# An antibody Fv against the histidine kinase SLN1

The binder covers a surface of the fungal histidine protein kinase SLN1 where a short strand lies between two helices, with another helix end and a loop to one side. Hydrophobic side chains fill the middle, and charged and polar ones line the rim. All structures and binding outcomes here come from computation, not measurement.

The target sequence: GPGDISHLRVLVAEDNLVNQEVISRMLKQEGITNLTMACNGAKAIDFVKESIENNENFDLIFMDVQMPEVDGLKATKMIRKNLQYNKPIIALTAFADESNVKECLNSGMSGFITKPISKTNIKKVLVEFLSN

The starting antibody: VH: DVQLQESGPSLVKPSQTLSLTCSVTGDEISLLYWSWIRKFPGNRLEYMGYVFPDGITIYNPSLKSRISITRDTSKNQYYLDLNSVTTEDTATYYCANVGYQYWGQGTLVTVSA VL: DIVLTQSPATLSVTPGNSVSLSCRASQSVDQQLHWYQQKSHESPRLLIKYTNSRVSGIPSRFSGSGSGTDFTLSINSVETEDFGMYFCQQQIGAQYTFGGGTKLEIK

Co-folded model of the target and the binder:
Amino acid sequence: GPGDISHLRVLVAEDNLVNQEVISRMLKQEGITNLTMACNGAKAIDFVKESIENNENFDLIFMDVQMPEVDGLKATKMIRKNLQYNKPIIALTAFADESNVKECLNSGMSGFITKPISKTNIKKVLVEFLSN
Amino acid sequence: DVQLQESGPSLVKPSQTLSLTCSVTGDEISLLYWSWIRKFPGNRLEYMGYVFPDGITIYNPSLKSRISITRDTSKNQYYLDLNSVTTEDTATYYCANVGYQYWGQGTLVTVSA
Amino acid sequence: DIVLTQSPATLSVTPGNSVSLSCRASQSVDQQLHWYQQKSHESPRLLIKYTNSRVSGIPSRFSGSGSGTDFTLSINSVETEDFGMYFCQQQIGAQYTFGGGTKLEIK
């Protein structure tokens, strides 16, 4: 399995409270102890900006694609271009096809998982995108 | 540990289909995002395409009419089919995850009459 | 597609000396640039991800820098096990590409 991930900083941007609770529990079950929840794209951008200013950069971001006002695609573009965030951003999407996946990748995302989120897929993301 | 192993023919005739299998073994950490990459004589690397969860694929446009990447999650395997090969398809073929941290050992495929 | 140009094509170095390998992108790839090593008869090995993040287990003599279109892999005090091919690879958008490689060989 992956190495010790308990020290890694993870941000989740998700506007649905049930989905927030589900992914939070799954991440904690995998050993993540430093978890920040953003309720929308604008807060996600704010948290990333604050983390960089405080030299406490996130190691991984889960970004819901469909959020009101500032969606995940716009938030990702801002985070990549304006904040120069260089670590993985994983899309959370209700629907995936070739066109939607290309759109996510073109915004600067590193990969995606479809909703509903599963413990298995969370574990795979941690193994694939976080170092041991 | 996750381990990847390519298998398939080492020699394919022009105009035929090159078919390879990637077998994934290890603990229950399994495939999420998988790719095929090839290395030509002269050391040039080319990603060929990748398959995502639910079977979504993204292919290199230069190959789009000839390539098919599929998966069988029950066998922990994914596959490459490359149609209508020519000698220019001679290369070492690798399976690897999308993050490219896990690579197979590679298999040399020669396309020759 | 985004073209990655690596220079030099071949770099001869005496063990103990330091080297820098260049990768230039035809357009900005932000920070989405990775470095791989491939020794003879081995599969590629990821060294540096996202410009400057060294993968666990990679010796500290390897470091990466750059942004946008200009990237550098530095190897301080080259050891005999470091000889081989080095590739850069970009991961922006849907179409990943590799550079042509730099061969690091003993002088």

Numbering runs sequentially along each chain rather than following an antibody scheme. Each mutant is built on and compared with the baseline, the best design so far.

## Along the target's C-terminal helix

Does heavy-chain Ile29Gln/Ser30Asp leave binding intact? Yes, it is predicted to be essentially untouched, and the baseline stays. Neither side chain at heavy-chain 29 makes a steady contact, and Asp30, like the serine, only grazes the target's Lys124. The added charge apparently sits too far out to matter.

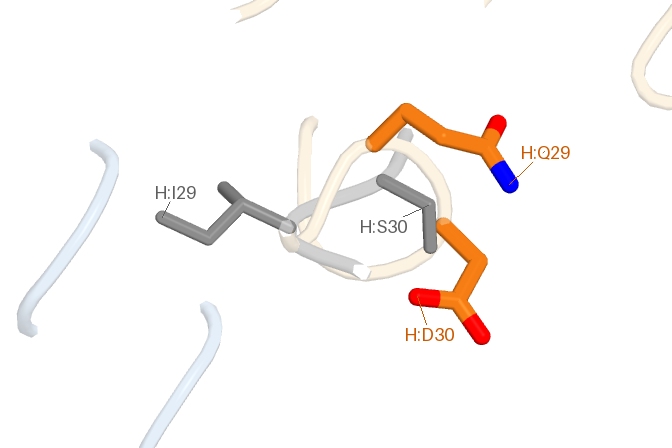
Heavy-chain Ile29Gln/Ser30Asp, with old side chains gray and new ones orange; target residues, blue in the close-ups, are too distant to appear here. Here and below, any dashes link polar atoms that lie close in one sampled model; some don't hold up in repeat predictions, and the text doesn't count them.

Would heavy-chain Gly99Asp with light-chain Ser56Asn/Gly93Ser hurt the binder's grip? Yes, predicted binding weakens, and the mutant has no reliable pose. In the baseline, both glycines hydrogen-bond through their backbones, heavy-chain Gly99 to the target's Glu128 and light-chain Gly93 to its Leu105, while light-chain Ser56 brushes its Asn132. An aspartate beside Glu128 could be repelled, though any of the substitutions may be responsible.

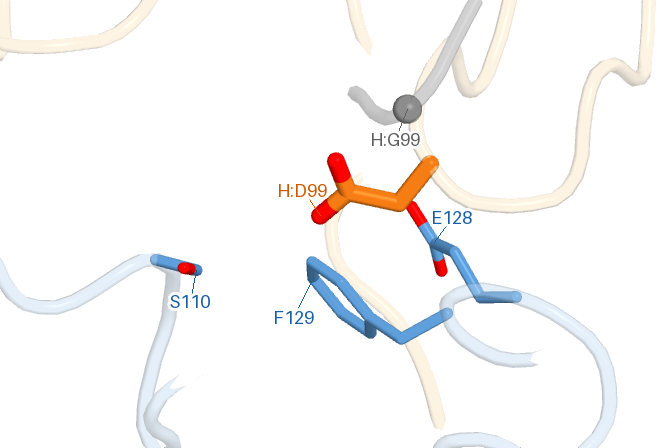
Heavy-chain Gly99Asp, laid onto the baseline pose near the target's Ser110, Glu128 and Phe129.

Is heavy-chain Leu32Tyr/Gly99Leu with light-chain Ile92Phe worth making? Probably, yes: a large gain is predicted, and this becomes the baseline. Heavy-chain Tyr32 rests against the target's Val127, where leucine only skimmed Lys124 and Glu128. Heavy-chain Leu99 trades the glycine's hydrogen bond for packing on the target's Phe129. Light-chain Phe92 just reaches the target's Asn106 and Gly108, where isoleucine had no steady partner. Covering more of the helix's hydrophobic surface is a plausible explanation, but the credit is shared.

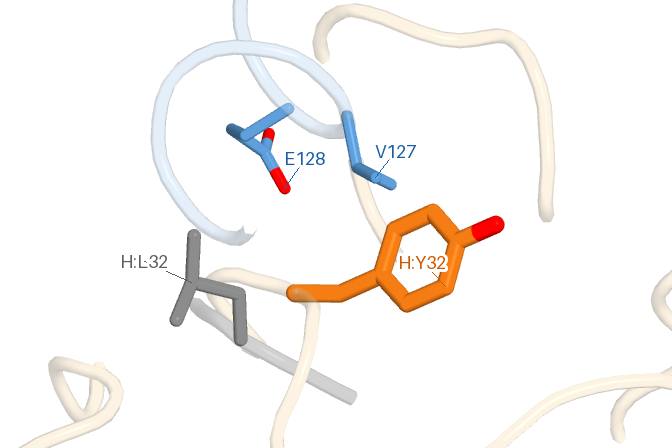
Heavy-chain Leu32Tyr beside the target's Val127 and Glu128.

## The central strand and its neighbors

Does heavy-chain Ile56Trp with light-chain Tyr50His bind less or more avidly than the baseline? Far less avidly, by prediction, and no dependable pose emerges. Heavy-chain Ile56 had fitted against the target's Ala96 and Asp97. Light-chain Tyr50 had lain on the target's Asn86 and Pro88, with its backbone hydrogen-bonded to Asn86. Tryptophan may crowd the first site, and histidine may cover the second poorly.

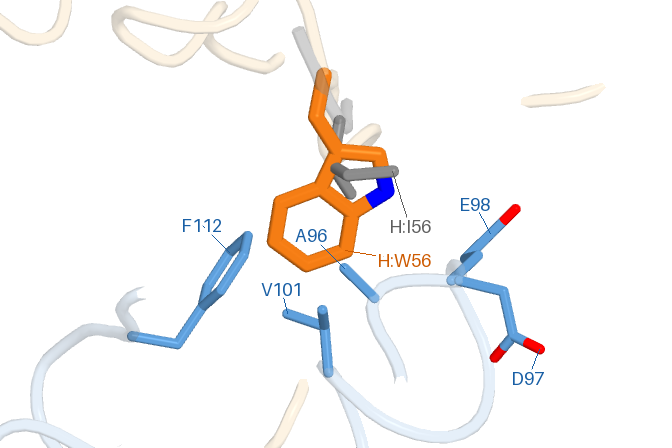
Heavy-chain Ile56Trp, laid onto the baseline pose near the target's Ala96, Asp97, Val101 and Phe112.

Does binding survive heavy-chain Tyr32Asp with light-chain Gly93Ile/Ala94Pro? No, it is predicted to suffer badly, again without a trustworthy pose. Aspartate removes the heavy-chain ring that covered the target's Val127. In the baseline, light-chain Gly93 skims the target's Leu105 and Asn106, while Ala94 packs on its Lys102 and Leu105 and hydrogen-bonds through the backbone to Asn106. A branched residue followed by proline, which lacks a backbone NH, could distort this close-fitting turn.

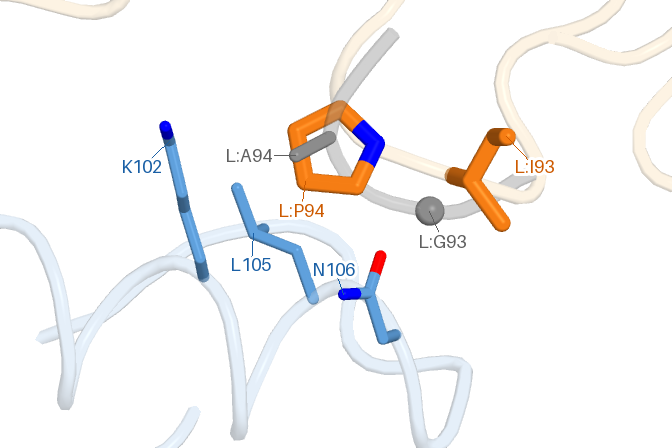
Light-chain Gly93Ile/Ala94Pro, laid onto the baseline pose against the target's Lys102, Leu105 and Asn106.

Would heavy-chain Tyr33Ile/Tyr100His weaken the hold on the target? No, it is predicted to improve it greatly, and both substitutions join the baseline. Heavy-chain Ile33 keeps the tyrosine's backbone hydrogen bond to the target's Glu128 and its packing on Glu128 and Phe129. Heavy-chain 100 has no steady contact before or after. These contacts do not explain the gain, but the loop may seat better: heavy-chain Leu31 now meets the target's Lys124 and Val127, and heavy-chain Tyr32 meets its Glu128.

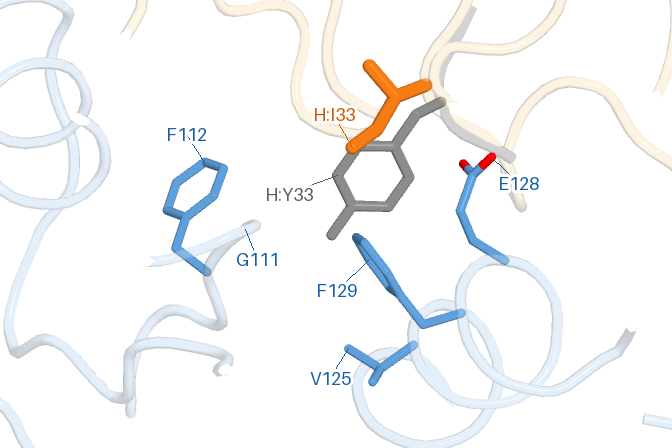
Heavy-chain Tyr33Ile among the target's Phe112, Val125, Glu128 and Phe129.

Is there anything to gain from heavy-chain Asp54Lys with light-chain Gly93Asn? Probably not; binding is predicted to fall. Heavy-chain Asp54 lay against the target's Phe112, whereas lysine only grazes its Thr114. Light-chain Asn93 packs on the target's Asn106, which glycine merely skimmed, but light-chain Asp30 loses its salt bridge to the target's Lys81. The lost contacts may outweigh the new ones.

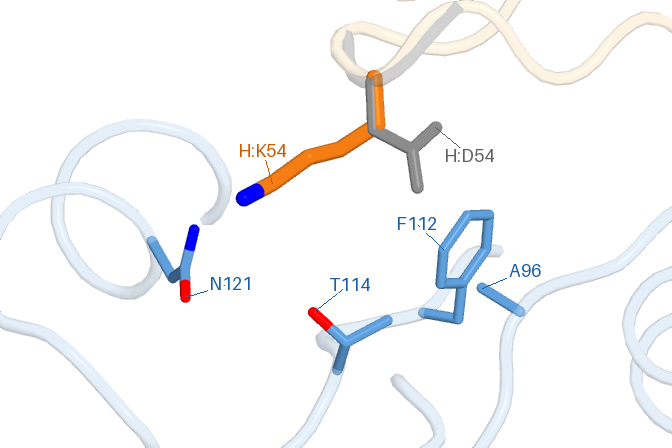
Heavy-chain Asp54Lys near the target's Phe112, Thr114 and Asn121.

Which way does heavy-chain Phe52Trp with light-chain Phe92Ile move avidity? Sharply down, in the model. Heavy-chain Trp52 keeps the phenylalanine's packing on the target's Val101 and Phe112 and adds Leu105 and Gly111. Light-chain 92, back to isoleucine, loses its faint touch on the target's Asn106 and Gly108. The contacts alone do not account for so large a drop. The bigger ring may fit awkwardly, or the reversion may undo part of the earlier gain.

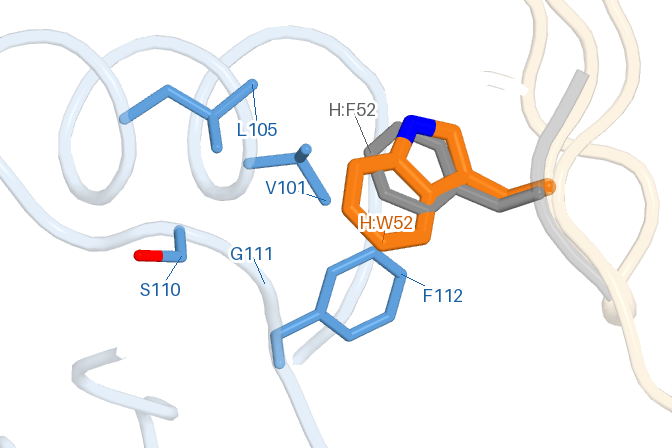
Heavy-chain Phe52Trp over the target's Val101, Leu105, Gly111 and Phe112.

## The CDR1 loops at either edge

Does light-chain Asp30Thr/Gln31His preserve binding? No, it is predicted to impair it. Light-chain Thr30 leans on the target's Arg80 but cannot form the aspartate's salt bridge with Lys81. Light-chain His31 still packs on the target's Gln84 and Asn86, and hydrogen-bonds to Gln84 instead of the Arg80 backbone. Light-chain Tyr50 and Asn52 both lose their hydrogen bonds to the target's Asn86, suggesting that this polar edge works as a connected network.

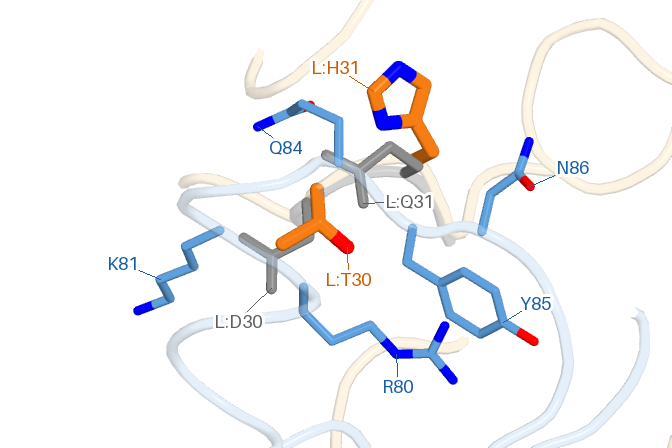
Light-chain Asp30Thr/Gln31His facing the target's Arg80, Lys81, Gln84 and Asn86.

Would heavy-chain Leu31Pro with light-chain Asp30Gly loosen the grip? Yes, weaker binding is expected. Heavy-chain Pro31 keeps the leucine's contact with the target's Lys124 but no longer reaches Val127. Light-chain Gly30 gives up the salt bridge to the target's Lys81 and only brushes Gln84. Both edges lose something, so either could explain the decline.

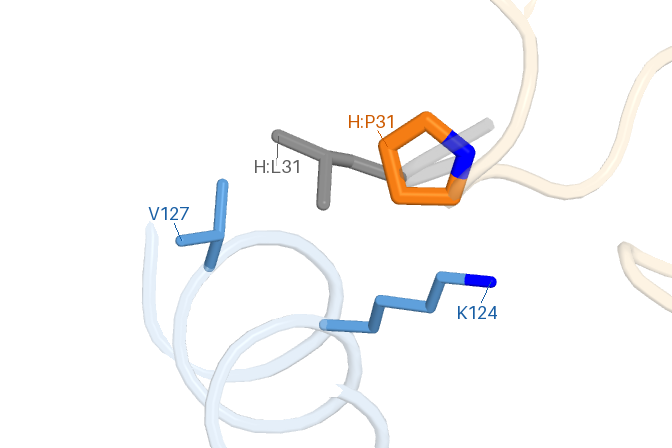
Heavy-chain Leu31Pro beside the target's Lys124 and Val127.

Is heavy-chain Leu31Phe/Ile56Thr with light-chain Tyr50Lys worth having? Probably not; a steep fall in binding is predicted. Heavy-chain Phe31 adds the target's Lys123 to the leucine's contacts. Heavy-chain Thr56 stays on the target's Val101 and Phe112 but exchanges packing on Ala96 and Asp97 for a hydrogen bond to the Ala96 backbone. Light-chain Lys50 hydrogen-bonds to the backbone of the target's Asn86, yet loses the ring's packing on Asn86 and Pro88. Polar bonds seem a poor substitute for this close packing.

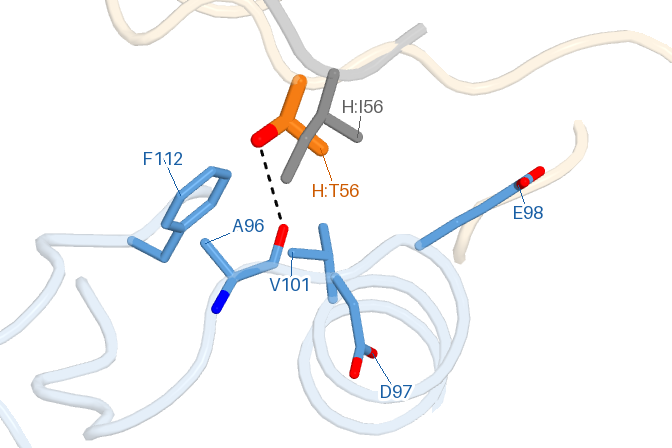
Heavy-chain Ile56Thr near the target's Ala96, Asp97, Val101 and Phe112.

Does heavy-chain Leu31Val/Ile58Val with light-chain Gln32Glu/Ala94Phe bind more avidly or less? Much less, according to the prediction, which finds no convincing pose. The valines shorten heavy-chain side chains that had reached the target's Lys124 and Val127 (Leu31) and its Lys102 (Ile58). Light-chain Gln32 had only grazed the target's Arg80 and Asn86. Phenylalanine may be too large for light-chain Ala94's place against the target's Lys102 and Leu105, though the causes cannot be separated.

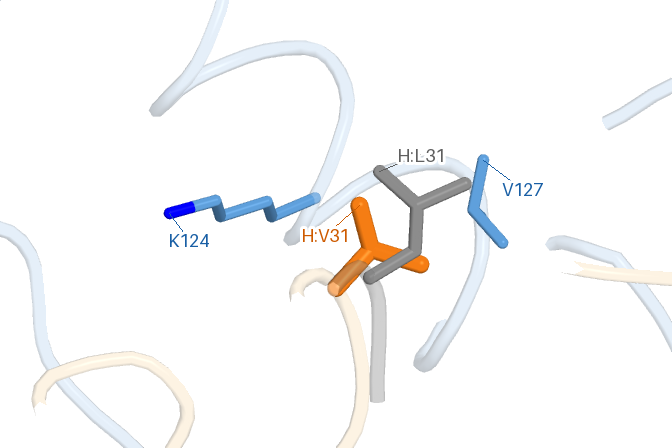
Heavy-chain Leu31Val, laid onto the baseline pose beside the target's Lys124 and Val127.

## Ring positions around the helices and strand

Does heavy-chain Leu31Ile/Tyr32Leu/Ile33Phe/Gln101Gly leave binding unharmed? No, a severe loss is predicted. Heavy-chain Ile31 and Leu32 keep their predecessors' partners among the target's Lys124, Val127 and Glu128. Heavy-chain Phe33 holds the target's Glu128 but loses Phe129, and heavy-chain Gly101 drops the glutamine's contact with the target's Asn132. These modest changes only partly explain the result; touching the same residues need not mean fitting them equally well.

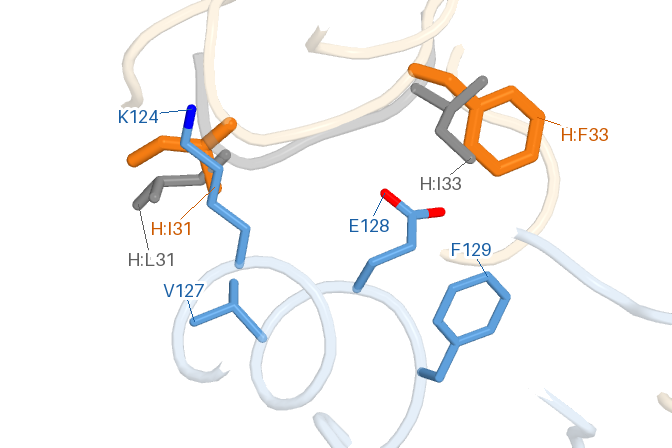
Heavy-chain Leu31Ile/Ile33Phe along the target's Lys124, Val127, Glu128 and Phe129.

Would light-chain Tyr50Asp/Phe92Trp cost the binder its grip? Yes, modelled binding is far weaker. Light-chain Asp50 keeps none of the tyrosine's contacts with the target's Asn86 and Pro88. Light-chain Trp92 reaches further than phenylalanine, onto the target's Arg80, Ser107 and Gly108, while the salt bridge to its Lys81 disappears. Histidine, lysine and aspartate at light-chain 50 have all accompanied large predicted losses, which suggests the tyrosine ring matters, although none is tested alone.

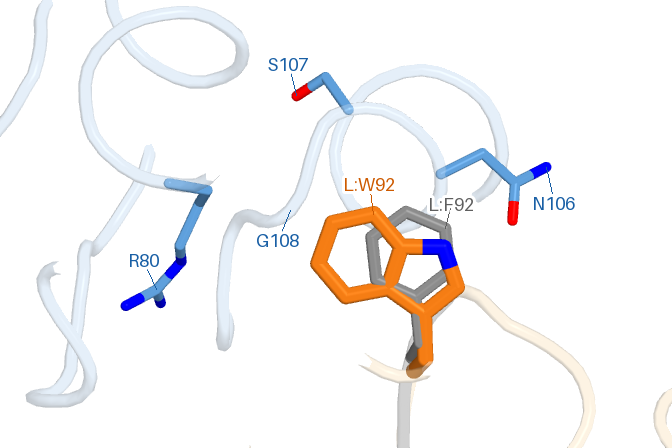
Light-chain Phe92Trp near the target's Arg80, Asn106, Ser107 and Gly108.

Does heavy-chain Tyr32Met/Gln101Thr pay off? Probably not; predicted binding drops. Heavy-chain Met32 stays on the target's Glu128 but lets go of Val127, as does heavy-chain Leu31. The shorter heavy-chain Thr101 only skims the target's Asn132, on which glutamine had rested. A broad, rigid ring may support this loop better than a flexible chain does.

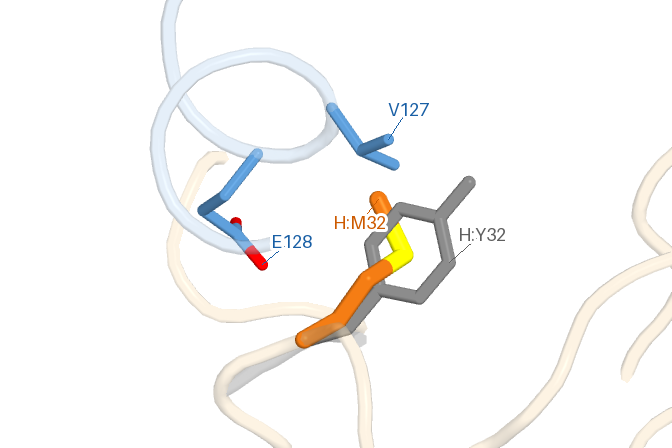
Heavy-chain Tyr32Met beside the target's Val127 and Glu128.

Is heavy-chain Ile29Asp/Pro53Tyr/Asp54Asn/Val98Ala a less or more avid binder? More avid, by prediction, and it becomes the baseline. Heavy-chain Pro53 had rested only on the target's Lys124. Tyrosine also covers the target's Phe112 and Asn121 and hydrogen-bonds to both the side chain and backbone of Thr114, a good match for a ring with a polar tip.

Heavy-chain Asn54 keeps the aspartate's contact with the target's Phe112. Heavy-chain Asp29 and Ala98 form backbone hydrogen bonds to the target's Lys124 and Glu128, respectively, where their predecessors made little or no contact. The first heavy-chain loop also rearranges: Leu31 and Tyr32 leave the target's Val127 to heavy-chain Ser30, and Tyr32 bonds to the backbone of the target's Phe112. No substitution can claim the gain alone.

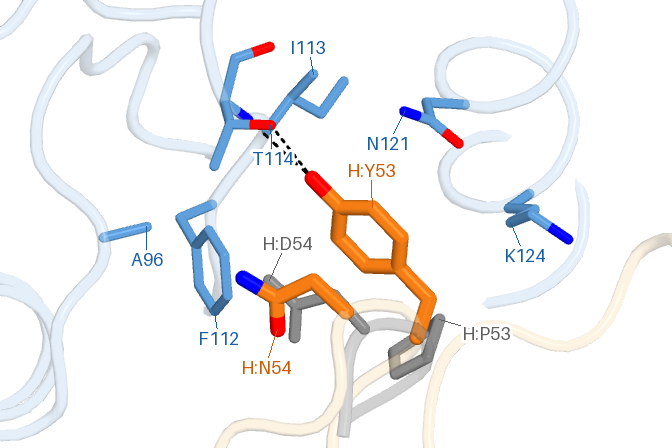
Heavy-chain Pro53Tyr/Asp54Asn near the target's Phe112, Thr114, Asn121 and Lys124.

## The whole interface

This last mutant is the best overall, with a confidently modelled interface and far better predicted binding than the start. It carries heavy-chain Ile29Asp/Leu32Tyr/Tyr33Ile/Pro53Tyr/Asp54Asn/Val98Ala/Gly99Leu/Tyr100His and light-chain Ile92Phe.

Its sequence: VH: DVQLQESGPSLVKPSQTLSLTCSVTGDEDSLYIWSWIRKFPGNRLEYMGYVFYNGITIYNPSLKSRISITRDTSKNQYYLDLNSVTTEDTATYYCANALHQYWGQGTLVTVSA VL: DIVLTQSPATLSVTPGNSVSLSCRASQSVDQQLHWYQQKSHESPRLLIKYTNSRVSGIPSRFSGSGSGTDFTLSINSVETEDFGMYFCQQQFGAQYTFGGGTKLEIK

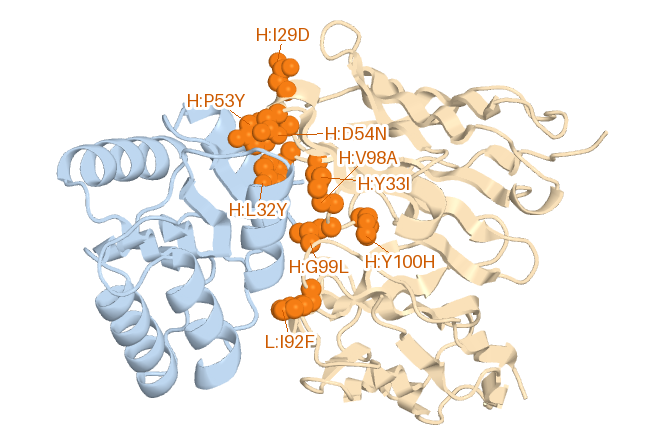
The final complex, with the target pale blue, the binder pale orange and the side chains that differ from the start as orange spheres.

## What SLN1 asks of a binder

The predictions favor aromatic and aliphatic cover for the target's strand and flanking helices. Heavy-chain Tyr32 and Tyr53 combine packing with hydrogen bonds to the strand, and heavy-chain Leu99 lies on the target's Phe129. Heavy-chain Phe52, Ile56 and Ile58 cover the patch around the target's Val101, Lys102 and Leu105. Backbone hydrogen bonds from heavy-chain 98 and 99 hold the target's Glu128.

On the light chain, they favor an acid at 30 for the target's Lys81, and tyrosine at 50 with amides at 31, 32 and 52 around its Asn86. Small residues at light-chain 93 and 94 suit the close approach to the target's Leu105 and Asn106.

They disfavor tryptophan at heavy-chain 52 or 56 and light-chain 92, aspartate at heavy-chain 32 or 99, and giving up the tyrosine at heavy-chain 32 or light-chain 50. Since every mutant combines substitutions, these preferences remain inferences about each position.